The target was 2-hydroxyhepta-2,4-diene-1,7-dioate isomerase from Actinomycetota, possibly a single domain of it.

Target sequence: MRIARYAPADGDPAFGIVELAADGGDHPDTIAQITGDPVAGPVQYTGARVNLADVRLLSPVIPRSKIIGVGRNYPAPGTGRPDPGSTRAAGDGSAASAGVGQGSADSSSLMTFLKPNTAVIGPDSPIVRPDDCTDLQVEGELAVVIGRICKDVPVERAQEAIFGFTVANDVTADGDWGADDMIRVKGSDTFCPLGPWMVTHFSVAEAGNVRLRTTVDGTVCQESSTSEMIRSVSELVSEISSRLTLLPGDVILTGTPAGAATVVPRQQVEVEIEGIGTLVNSVVAGQNAVVEG

Starting minibinder sequence: MTGKEFLEIISLDELAELVIRSLRQDHGFVPRKGEYGAVRELLQDPEIRRGIEEIVLDPSDLNDVDKFIYRVARLVKKALERRRQ

Folding the sequences together gives this model.
Amino acid sequence: MRIARYAPADGDPAFGIVELAADGGDHPDTIAQITGDPVAGPVQYTGARVNLADVRLLSPVIPRSKIIGVGRNYPAPGTGRPDPGSTRAAGDGSAASAGVGQGSADSSSLMTFLKPNTAVIGPDSPIVRPDDCTDLQVEGELAVVIGRICKDVPVERAQEAIFGFTVANDVTADGDWGADDMIRVKGSDTFCPLGPWMVTHFSVAEAGNVRLRTTVDGTVCQESSTSEMIRSVSELVSEISSRLTLLPGDVILTGTPAGAATVVPRQQVEVEIEGIGTLVNSVVAGQNAVVEG
Amino acid sequence: MTGKEFLEIISLDELAELVIRSLRQDHGFVPRKGEYGAVRELLQDPEIRRGIEEIVLDPSDLNDVDKFIYRVARLVKKALERRRQ
């Protein structure tokens, strides 16, 4: 099923089942409304239908607990073993920058981090580029939505913990504050677009073998497959749940392939995952919170 | 629960913070620098407050607070959009 969270123009947020029209037909795409929250418990059709074009899509989930991001879960560019450190520009001749990128265990090491739930935005909402940012990057990712309380999940039972899958953008900022300031780097408001809906019909094997594509203003910058992931969905669920308790609605961002793109205000970003959909967001200039007022 | 009852238990500053977050997360509306103060002012505007007080939600709905904030943010969004034009 495709499950959307949506709001009619003069209505409240609700969940519904997305029903795409048959190919080549003039039938509108629709949402069949359901009761409650499908992650929280059983739901029923209300009997109401709306046209997909007549509603605002919202993030299909906003976690009440956590978003866990994963770094280094795709092969580095040129996995035929070019020297990754040779691509660092040494511009000013700093000896510290030369040869530093060798590395390394980096290609085999899993990195994890948190994004706060306040970073979540839905489809068509703007990503805010902070004023003190030198680069803002978009990172297309498959996202796992957790469906139950679990801890220490064995790899072979990972499917039982999963509610569904959605598309994510793991928005990332660079600035003069350094890479260790994970709040500024990963956690700012708007830095976790999720959508356009979530799908519940993927097995972990299917989710681990779909095309992922990111475009900025129509130019493809990432094109890969989730089959390139170093840790599978099942391995991520198992490894993450060995460290911390997962709760219903928690989201795991499974990593991004090579080609993460720098974006500036007025650009549009699209992240597409085969069999899920396309997540679209614009980029806007930051406005600092009430600095003067 | 009614909007009048909500206004008795939430401070103006708390409501303004929740409205600003709802504008960003659920309405796709990023307040401009000068508009953060305008949100607080609009929450005291008689027309806006009348619209807030008329909100009625099912008290058995565990999401009634989220729906309340969403509706208030919609009222504020419309007013901010009028000011921008």
């Amino acid at each position: 099923m495709r499950i959307a969270r949506y709001a009619p123009a003069d209505g409240d947020p609700a969940f519904g089942i997305v029903e795409l029209a048959a190919d080549g037909g003039d039938h509108p795409d629709t949402i069949a409304q359901i009761t409650g929250d499908p992650v929280a418990g059983p739901v029923q059709y209300t009997g109401a239908r709306v046209n997909l074009a007549d509603v605002r899509l919202l993030s299909p989930v906003i976690p009440r607990s956590k978003i866990i991001g994963v770094g280094r879960n795709y092969p580095a560019p040129g996995t035929g073993r070019p020297d990754p450190g040779s691509t660092r520009a040494a511009g000013d001749g700093s000896a510290a920058s030369a040869g530093v990128g060798q590395g390394s265990a980096d290609s085999s090491s899993l990195m994890t981090f948190l994004k706060p739930n306040t970073a979540v935005i839905g489809p068509d909402s703007p990503i805010v580029r902070p004023d003190d940012c030198t680069d803002l990057q978009v990172e297309g990712e498959l996202a796992v939505v957790i469906g139950r309380i679990c801890k220490d999940v064995p790899v072979e039972r990972a499917q039982e913990a999963i509610f569904g899958f959605t598309v994510a953008n793991d928005v990332t900022a660079d600035g003069d504050w350094g890479a260790d300031d994970m709040i500024r780097v990963k956690g700012s408001d708007t830095f976790c677009p999720l959508g356009p809906w979530m799908v519940t019909h993927f097995s972990v094997a299917e989710a681990g073998n779909v095309r992922l594509r990111t475009t900025v203003d129509g130019t493809v910058c990432q094109e890969s497959s989730t089959s390139e992931m170093i840790r599978s969905v099942s391995e991520l669920v198992s490894e993450i749940s060995s460290r911390l308790t997962l709760l219903p609605g928690d989201v795991i961002l499974t990593g991004t392939p090579a080609g993460a793109a720098t974006v500036v205000p007025r650009q549009q970003v699209e992240v597409e995952i085969e069999g899920i959909g396309t997540l679209v967001n614009s980029v806007v200039a930051g406005q600092n919170a009430v600095v003067e007022g | 629960m009614t909007g009048k009852e909500f206004l008795e238990i939430i401070s103006l500053d708390e409501l303004a913070e929740l409205v600003i977050r709802s504008l960003r997360q659920d309405h796709g509306f990023v307040p401009r620098k000068g508009e953060y103060g305008a949100v607080r002012e609009l929450l005291q505007d008689p027309e806006i407050r009348r619209g807030i007080e008329e909100i009625v939600l099912d008290p058995s709905d565990l999401n009634d607070v989220d729906k309340f904030i969403y509706r208030v943010a919609r009222l504020v969004k419309k007013a901010l959009e009028r000011r921008r034009q």

Every structure described here, and every gain, loss or lack of change in binding, was computed rather than measured.

## Design 1: R32->Q and Y70->M

Modelling suggested that R32->Q with Y70->M hindered recognition of the target. In the starting binder, loop residue R32 had rested against target Q287 and made a backbone hydrogen bond to it, while Y70, in helix 5, had lain against target A7 and P13. The variant could not be placed reliably, so its contacts were unknown. A flexible methionine may cover that small nonpolar patch less well than a flat ring, but either mutation could have been responsible. The starting design remained the current lead.

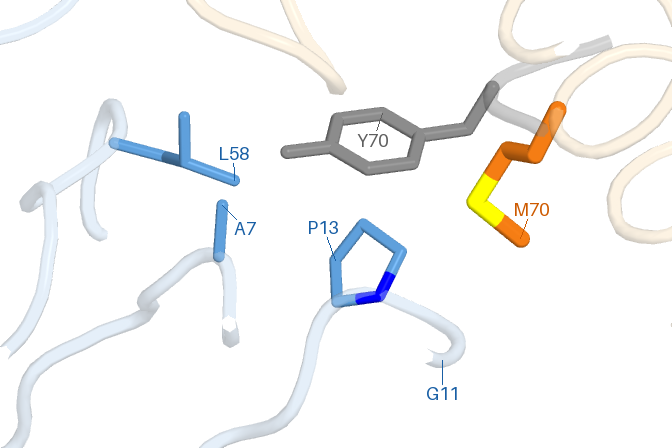
Y70->M near target A7, G11, P13 and L58, with the old side chain in gray, the new one in orange and target residues in blue. Each close-up shows one of several predicted models, with close polar atoms joined by dashes; the description keeps to bonds found in a majority of the models.

## Design 2: L57->F and Y70->F

When L57->F and Y70->F were introduced, the predicted complex was tighter. Binder F70 kept the tyrosine's contacts with target A7 and P13 and also reached target L58. Removing the hydroxyl while keeping the ring plausibly suited these nonpolar neighbours. Binder loop position 57 had no lasting contact before or after, though nearby L62 now leaned on target R64. The two mutations shared the credit, and this design became the current lead.

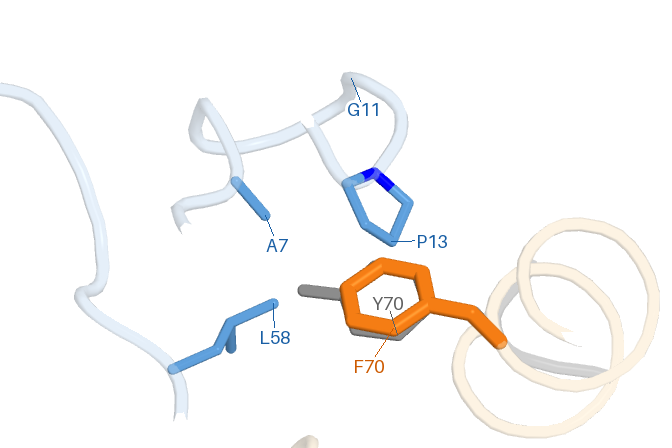
Y70->F with target A7, G11, P13 and L58.

## Design 3: E14->Q, R24->I and G34->N

The variant carrying E14->Q, R24->I and G34->N was predicted to outperform the current lead. In binder helix 2, R24 had packed against target loop residues D189 and T190 and formed a salt bridge with D189. Isoleucine gave up that bridge and only grazed those residues and target I121. Binder positions 14 and 34 stayed clear of the target, while Q25 gained packing with target T118, and K33 with target Q287.

The salt bridge was evidently dispensable in this combination, perhaps because exposed charge pairs barely repay the cost of shedding water. All three mutations were carried forward.

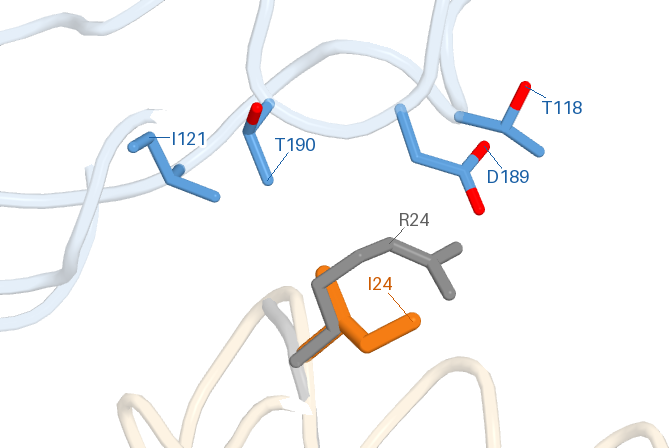
R24->I with target T118, I121, D189 and T190.

## Design 4: S22->N and F29->Y

With S22->N and F29->Y, predicted binding held about steady. Neither binder position, 22 in helix 2 or 29 in the following loop, touched the target consistently before or after. Elsewhere, binder D26 gained packing with target L58, and binder N63 with target G36. N63 also lost a hydrogen bond to target R64, and binder K78 lost its salt bridge with target D10. These shifts may have cancelled out, and the current lead was kept.

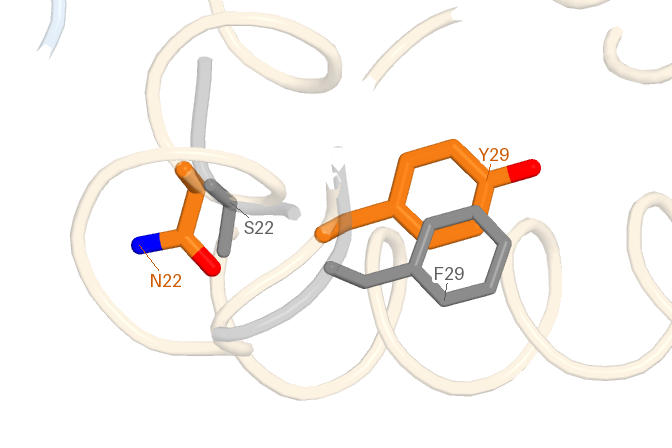
F29->Y and S22->N, with no target residue close enough to draw.

## Design 5: N63->D and K67->R

The computed consequence of N63->D and K67->R for complex formation was a loss. At binder loop position 63, aspartate turned a hydrogen bond with target R64 into a salt bridge, but it also brought a negative charge close to target D37. In helix 5, K67 had packed on target P13, whereas arginine lay against target D12 and paired with its charge.

The new salt bridges were not enough. Repulsion from D37, the lost proline contact or both may have outweighed them. Neither mutation was retained.

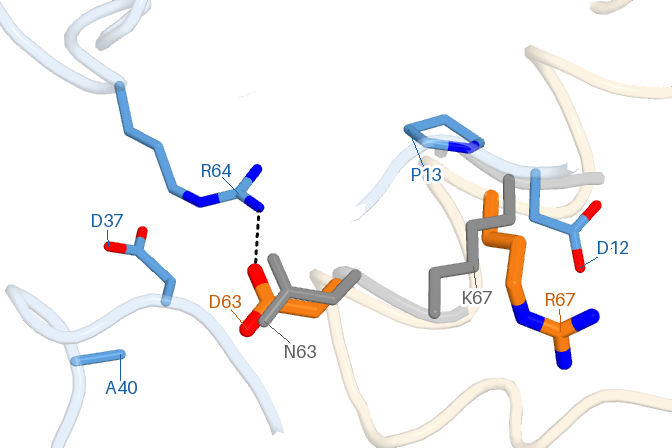
K67->R and N63->D with target D12, P13, D37, A40 and R64.

## Design 6: I9->T, F29->Y and G51->A

The model indicated that I9->T, F29->Y and G51->A together impaired recognition. These binder sites, in helix 1, a loop and helix 4 respectively, had no persistent target contact in either form. Binder Q25 lost its packing with target T118, and K33 with target Q287, suggesting a small indirect shift. The contacts did not reveal which mutation caused it, and the current lead stood.

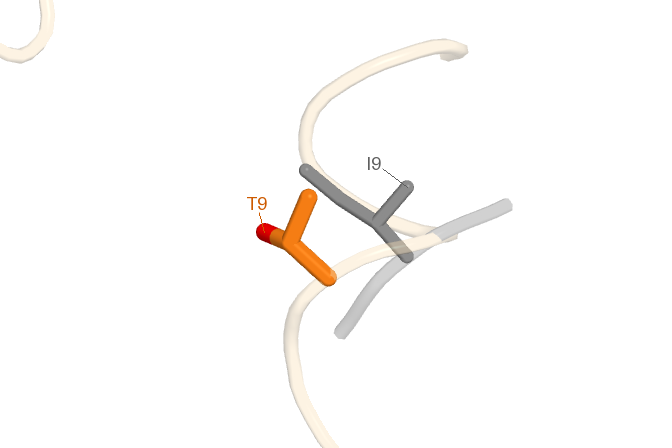
I9->T, with no target residue within drawing range.

## Design 7: Q25->L, D66->Y and R74->Y

Introducing Q25->L, D66->Y and R74->Y made the predicted complex far weaker. Binder Q25 had packed against target I62 and T118 while hydrogen bonding to the backbone of N117 and V120. In helix 5, D66 had formed a salt bridge with target R64, and R74 had lain on target D10 and hydrogen bonded to the backbone of G11.

No trustworthy bound arrangement emerged for the variant. Leucine has no side-chain amide to satisfy backbone groups, and the tyrosines removed complementary charges, so each mutation was a plausible culprit. All were dropped.

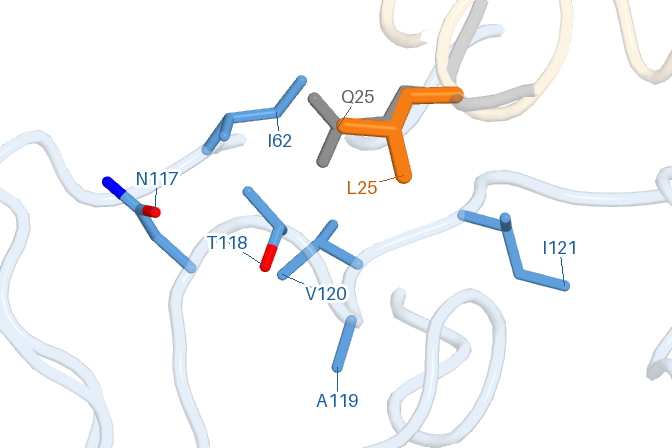
Q25->L, with the variant laid onto the earlier design's pose, beside target I62, N117, T118, A119, V120 and I121.

## Design 8: G51->A, D64->M and V72->A

In the predictions, the G51->A, D64->M and V72->A variant bound better than the current lead. None of these binder residues, in helices 4 and 5, made steady contact before or after. Binder F57 began to pack on target D12, while the packing of binder Q25, K33 and L62 with target T118, Q287 and R64, respectively, disappeared.

The contacts did not explain the gain. Alanine and methionine both favor helices, so a better-supported binder fold was one possibility. The Q25 and K33 losses had also occurred in design 6, making them a poor guide to outcome. This design became the current lead.

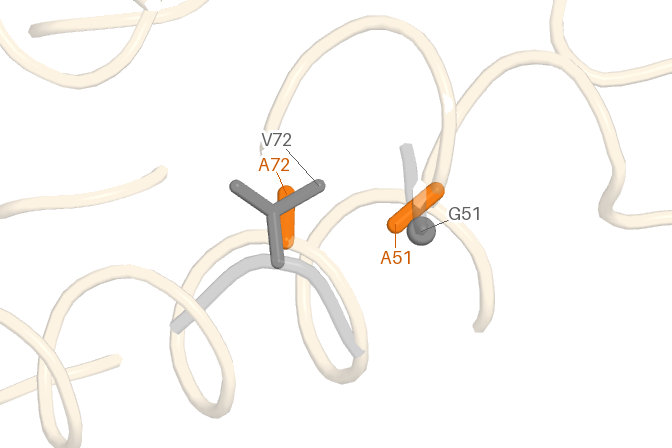
G51->A and V72->A, with no target residue near enough to show.

## Design 9: K67->E and R74->A

For K67->E with R74->A, predicted binding deteriorated sharply. Binder K67 had packed on target D12, and R74 had engaged target D10 and G11. The variant had no dependable placement on the target. Glutamate would put a negative charge beside an acidic loop, and alanine could neither reach that loop nor donate a side-chain hydrogen bond. Either could have undermined the hold of helix 5, and the current lead was unchanged.

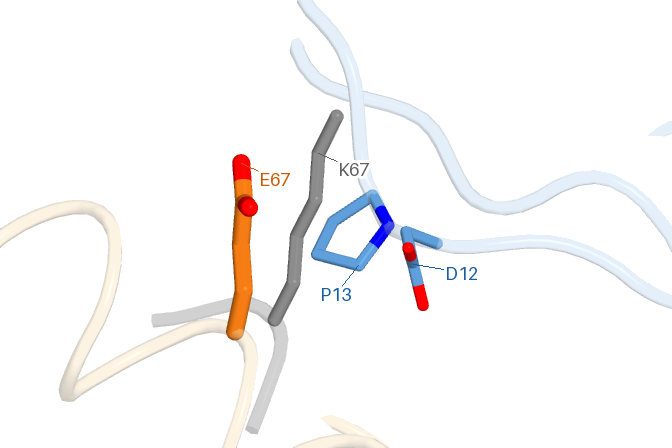
K67->E with target D12 and P13.

## Design 10: P31->L and K77->M

The modelled effect of P31->L and K77->M on complex formation was a gain. Binder P31 had made no steady contact, whereas leucine brushed target Q287, and neighbouring V30 gained packing with target P126. Position 77 in helix 5 remained off the interface. Releasing proline's backbone constraint may have let the binder loop settle against the target, although P31->L was not tested alone. Both mutations entered the current lead.

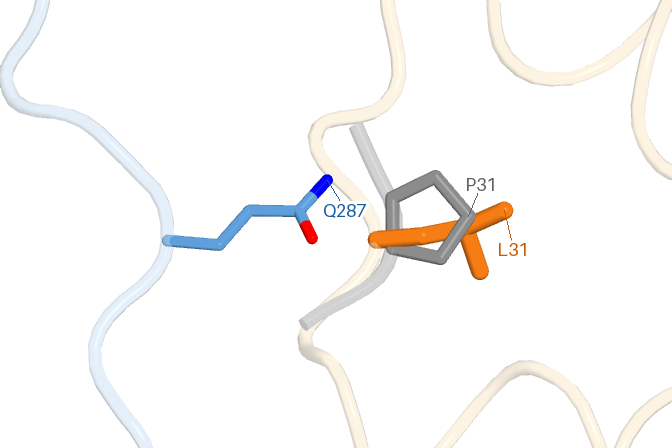
P31->L with target Q287.

## Design 11: L62->I, K67->M and R74->Y

Modelling suggested that L62->I, K67->M and R74->Y severely hindered recognition. Binder I62 packed on target R64, where leucine had lacked a steady contact. M67 kept the lysine's contact with target D12 but lost P13. Y74 only skimmed target A9 and D10, without the arginine's hydrogen bond to the G11 backbone.

Binder H27 gained a hydrogen bond to target R56, and binder D66 a salt bridge with target R64, while binder F57 left target D12 and N63 lost its hydrogen bond to the target G36 backbone. Removing positive charge and close fit at the acidic loop probably outweighed the additions. The variant was set aside.

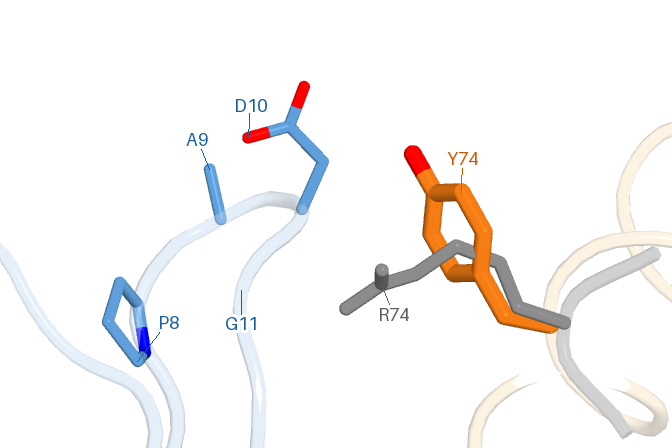
R74->Y with target P8, A9, D10 and G11.

## Design 12: R21->L and K67->V

When R21->L and K67->V were introduced, the computed complex was much weaker. In binder helix 2, leucine packed on target T118 as arginine had. V67 touched target D12 but no longer P13. Binder L62 and D66 picked up target R64, while F57 lost target D12 and N63 lost its hydrogen bond to target G36.

The resemblance to design 11 pointed toward position 67, where short, neutral valine offered neither lysine's reach nor its charge. A cost from R21->L could not be excluded, and neither mutation was kept.

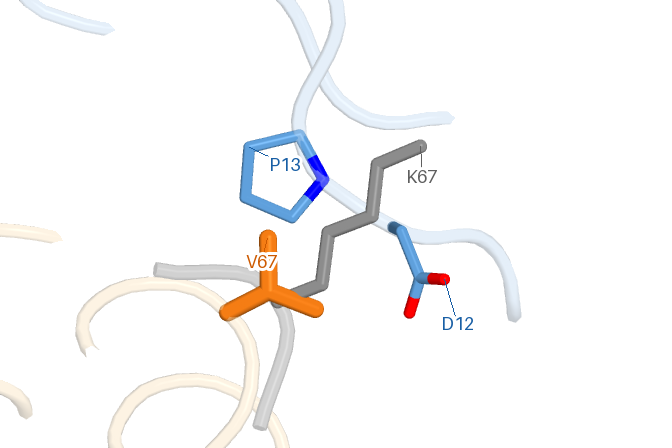
K67->V with target D12 and P13.

## Design 13: I9->T and S22->N

The I9->T and S22->N variant surpassed the current lead in predicted binding. Neither binder site contacted the target steadily before or after. Binder K33 gained a salt bridge with target D131, and target L58 now packed with binder D26 instead of F70.

The D26 contact had also accompanied S22->N in design 4, hinting at an indirect effect of that mutation. However, S22->N had been part of a neutral design and I9->T part of a poorer one, so any benefit seemed to depend on context. The pair was carried forward.

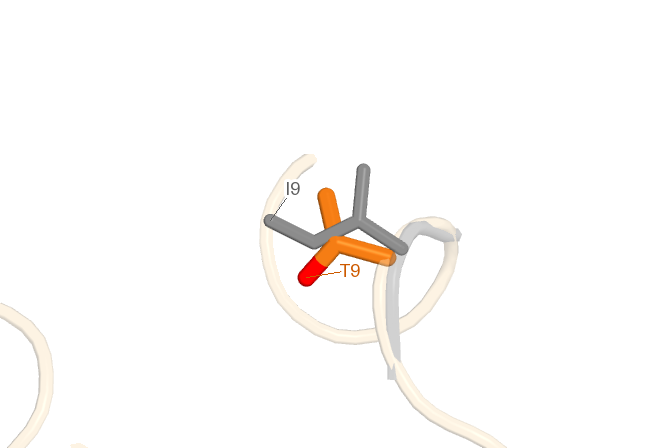
I9->T, with no target residue lying close enough to draw.

## Design 14: R21->K and R74->E

With R21->K and R74->E, predicted binding fell steeply. Binder K21 preserved the packing on target T118, but E74 lost the arginine's hold on target D10 and G11 and found no lasting replacement. Glutamate cannot donate a hydrogen bond to a backbone carbonyl and would be repelled by nearby aspartates. That made R74->E the likelier cause, in keeping with the other replacements there, though it was not isolated. The current lead stayed.

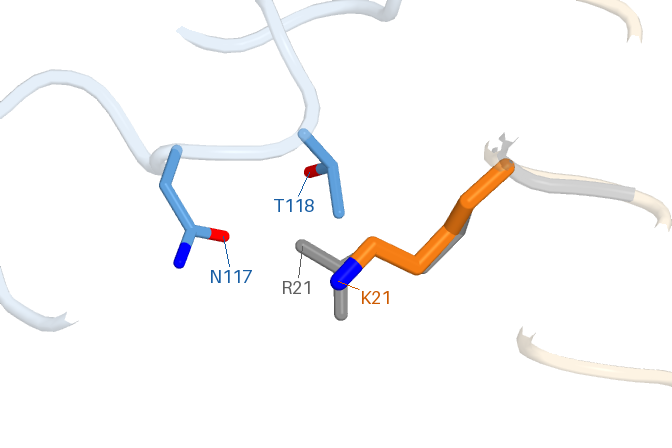
R21->K with target N117 and T118.

## Design 15: G28->P and F70->Y

The predicted consequence of G28->P and F70->Y was a large loss. Binder loop residue G28 had lightly touched target R56, S125 and P126, whereas proline packed on R56 alone. Y70 retained target A7 and P13 and added a hydrogen bond to R56.

Proline may have forbidden a loop shape open to glycine, and the restored hydroxyl may have suited the nonpolar patch less well, consistent with design 2. The two effects could not be separated, and neither mutation was adopted.

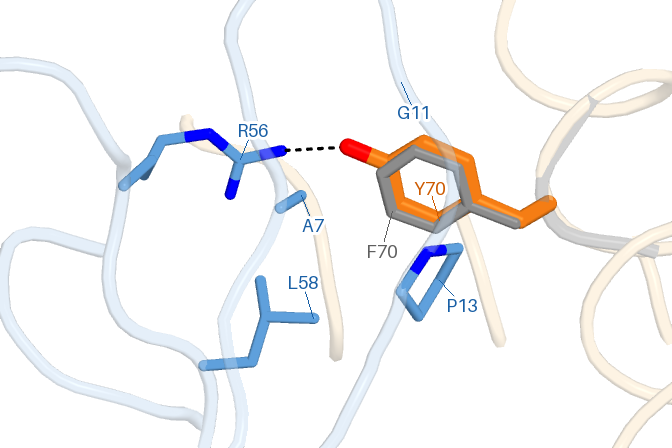
F70->Y with target A7, G11, P13, R56 and L58.

## The final design

Design 13 was the best overall, with a confidently modelled interface and far better predicted binding than the start. It carried I9->T, E14->Q, S22->N, R24->I, P31->L, G34->N, G51->A, L57->F, D64->M, Y70->F, V72->A and K77->M.

Final sequence: MTGKEFLETISLDQLAELVIRNLIQDHGFVLRKNEYGAVRELLQDPEIRRAIEEIVFDPSDLNMVDKFIFRAARLVMKALERRRQ

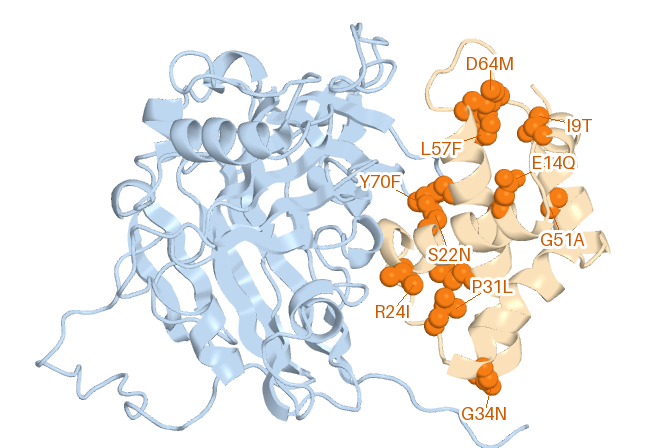
The whole final complex, with the target in pale blue, the binder in pale orange and side chains that differ from the start as orange spheres.

## What the target wanted

The predictions favored long, positive side chains on binder helix 5 facing the target's acidic loop: K67 against D12 and P13, R71 paired with D12, and R74 against D10 and the G11 backbone. Beside them, position 70 did best with phenylalanine over target A7 and P13. Every design replacing K67 or R74 fared worse, even with arginine at 67, although each also carried other mutations.

On binder helix 2, the favored designs kept R21 against target T118, the Q25 amide bonded to the backbone of target N117 and V120, and acidic D26 paired with target R5. Position 24 accepted isoleucine in place of a charge. Beyond that helix, they kept glycine at 28, nonpolar V30 on target P126 and V128, R32 on target Q287, positive K33 by target D131, and F57 on target D12. Neutral N63 bonded to the target G36 backbone.

The predictions argued against acidic binder residues near target D10, D12 or D37, against proline at 28, and against trading away backbone hydrogen bonds. An added salt bridge or hydrogen bond did not guarantee better predicted binding, and several gains came with mutations away from the interface that left these anchoring residues in place.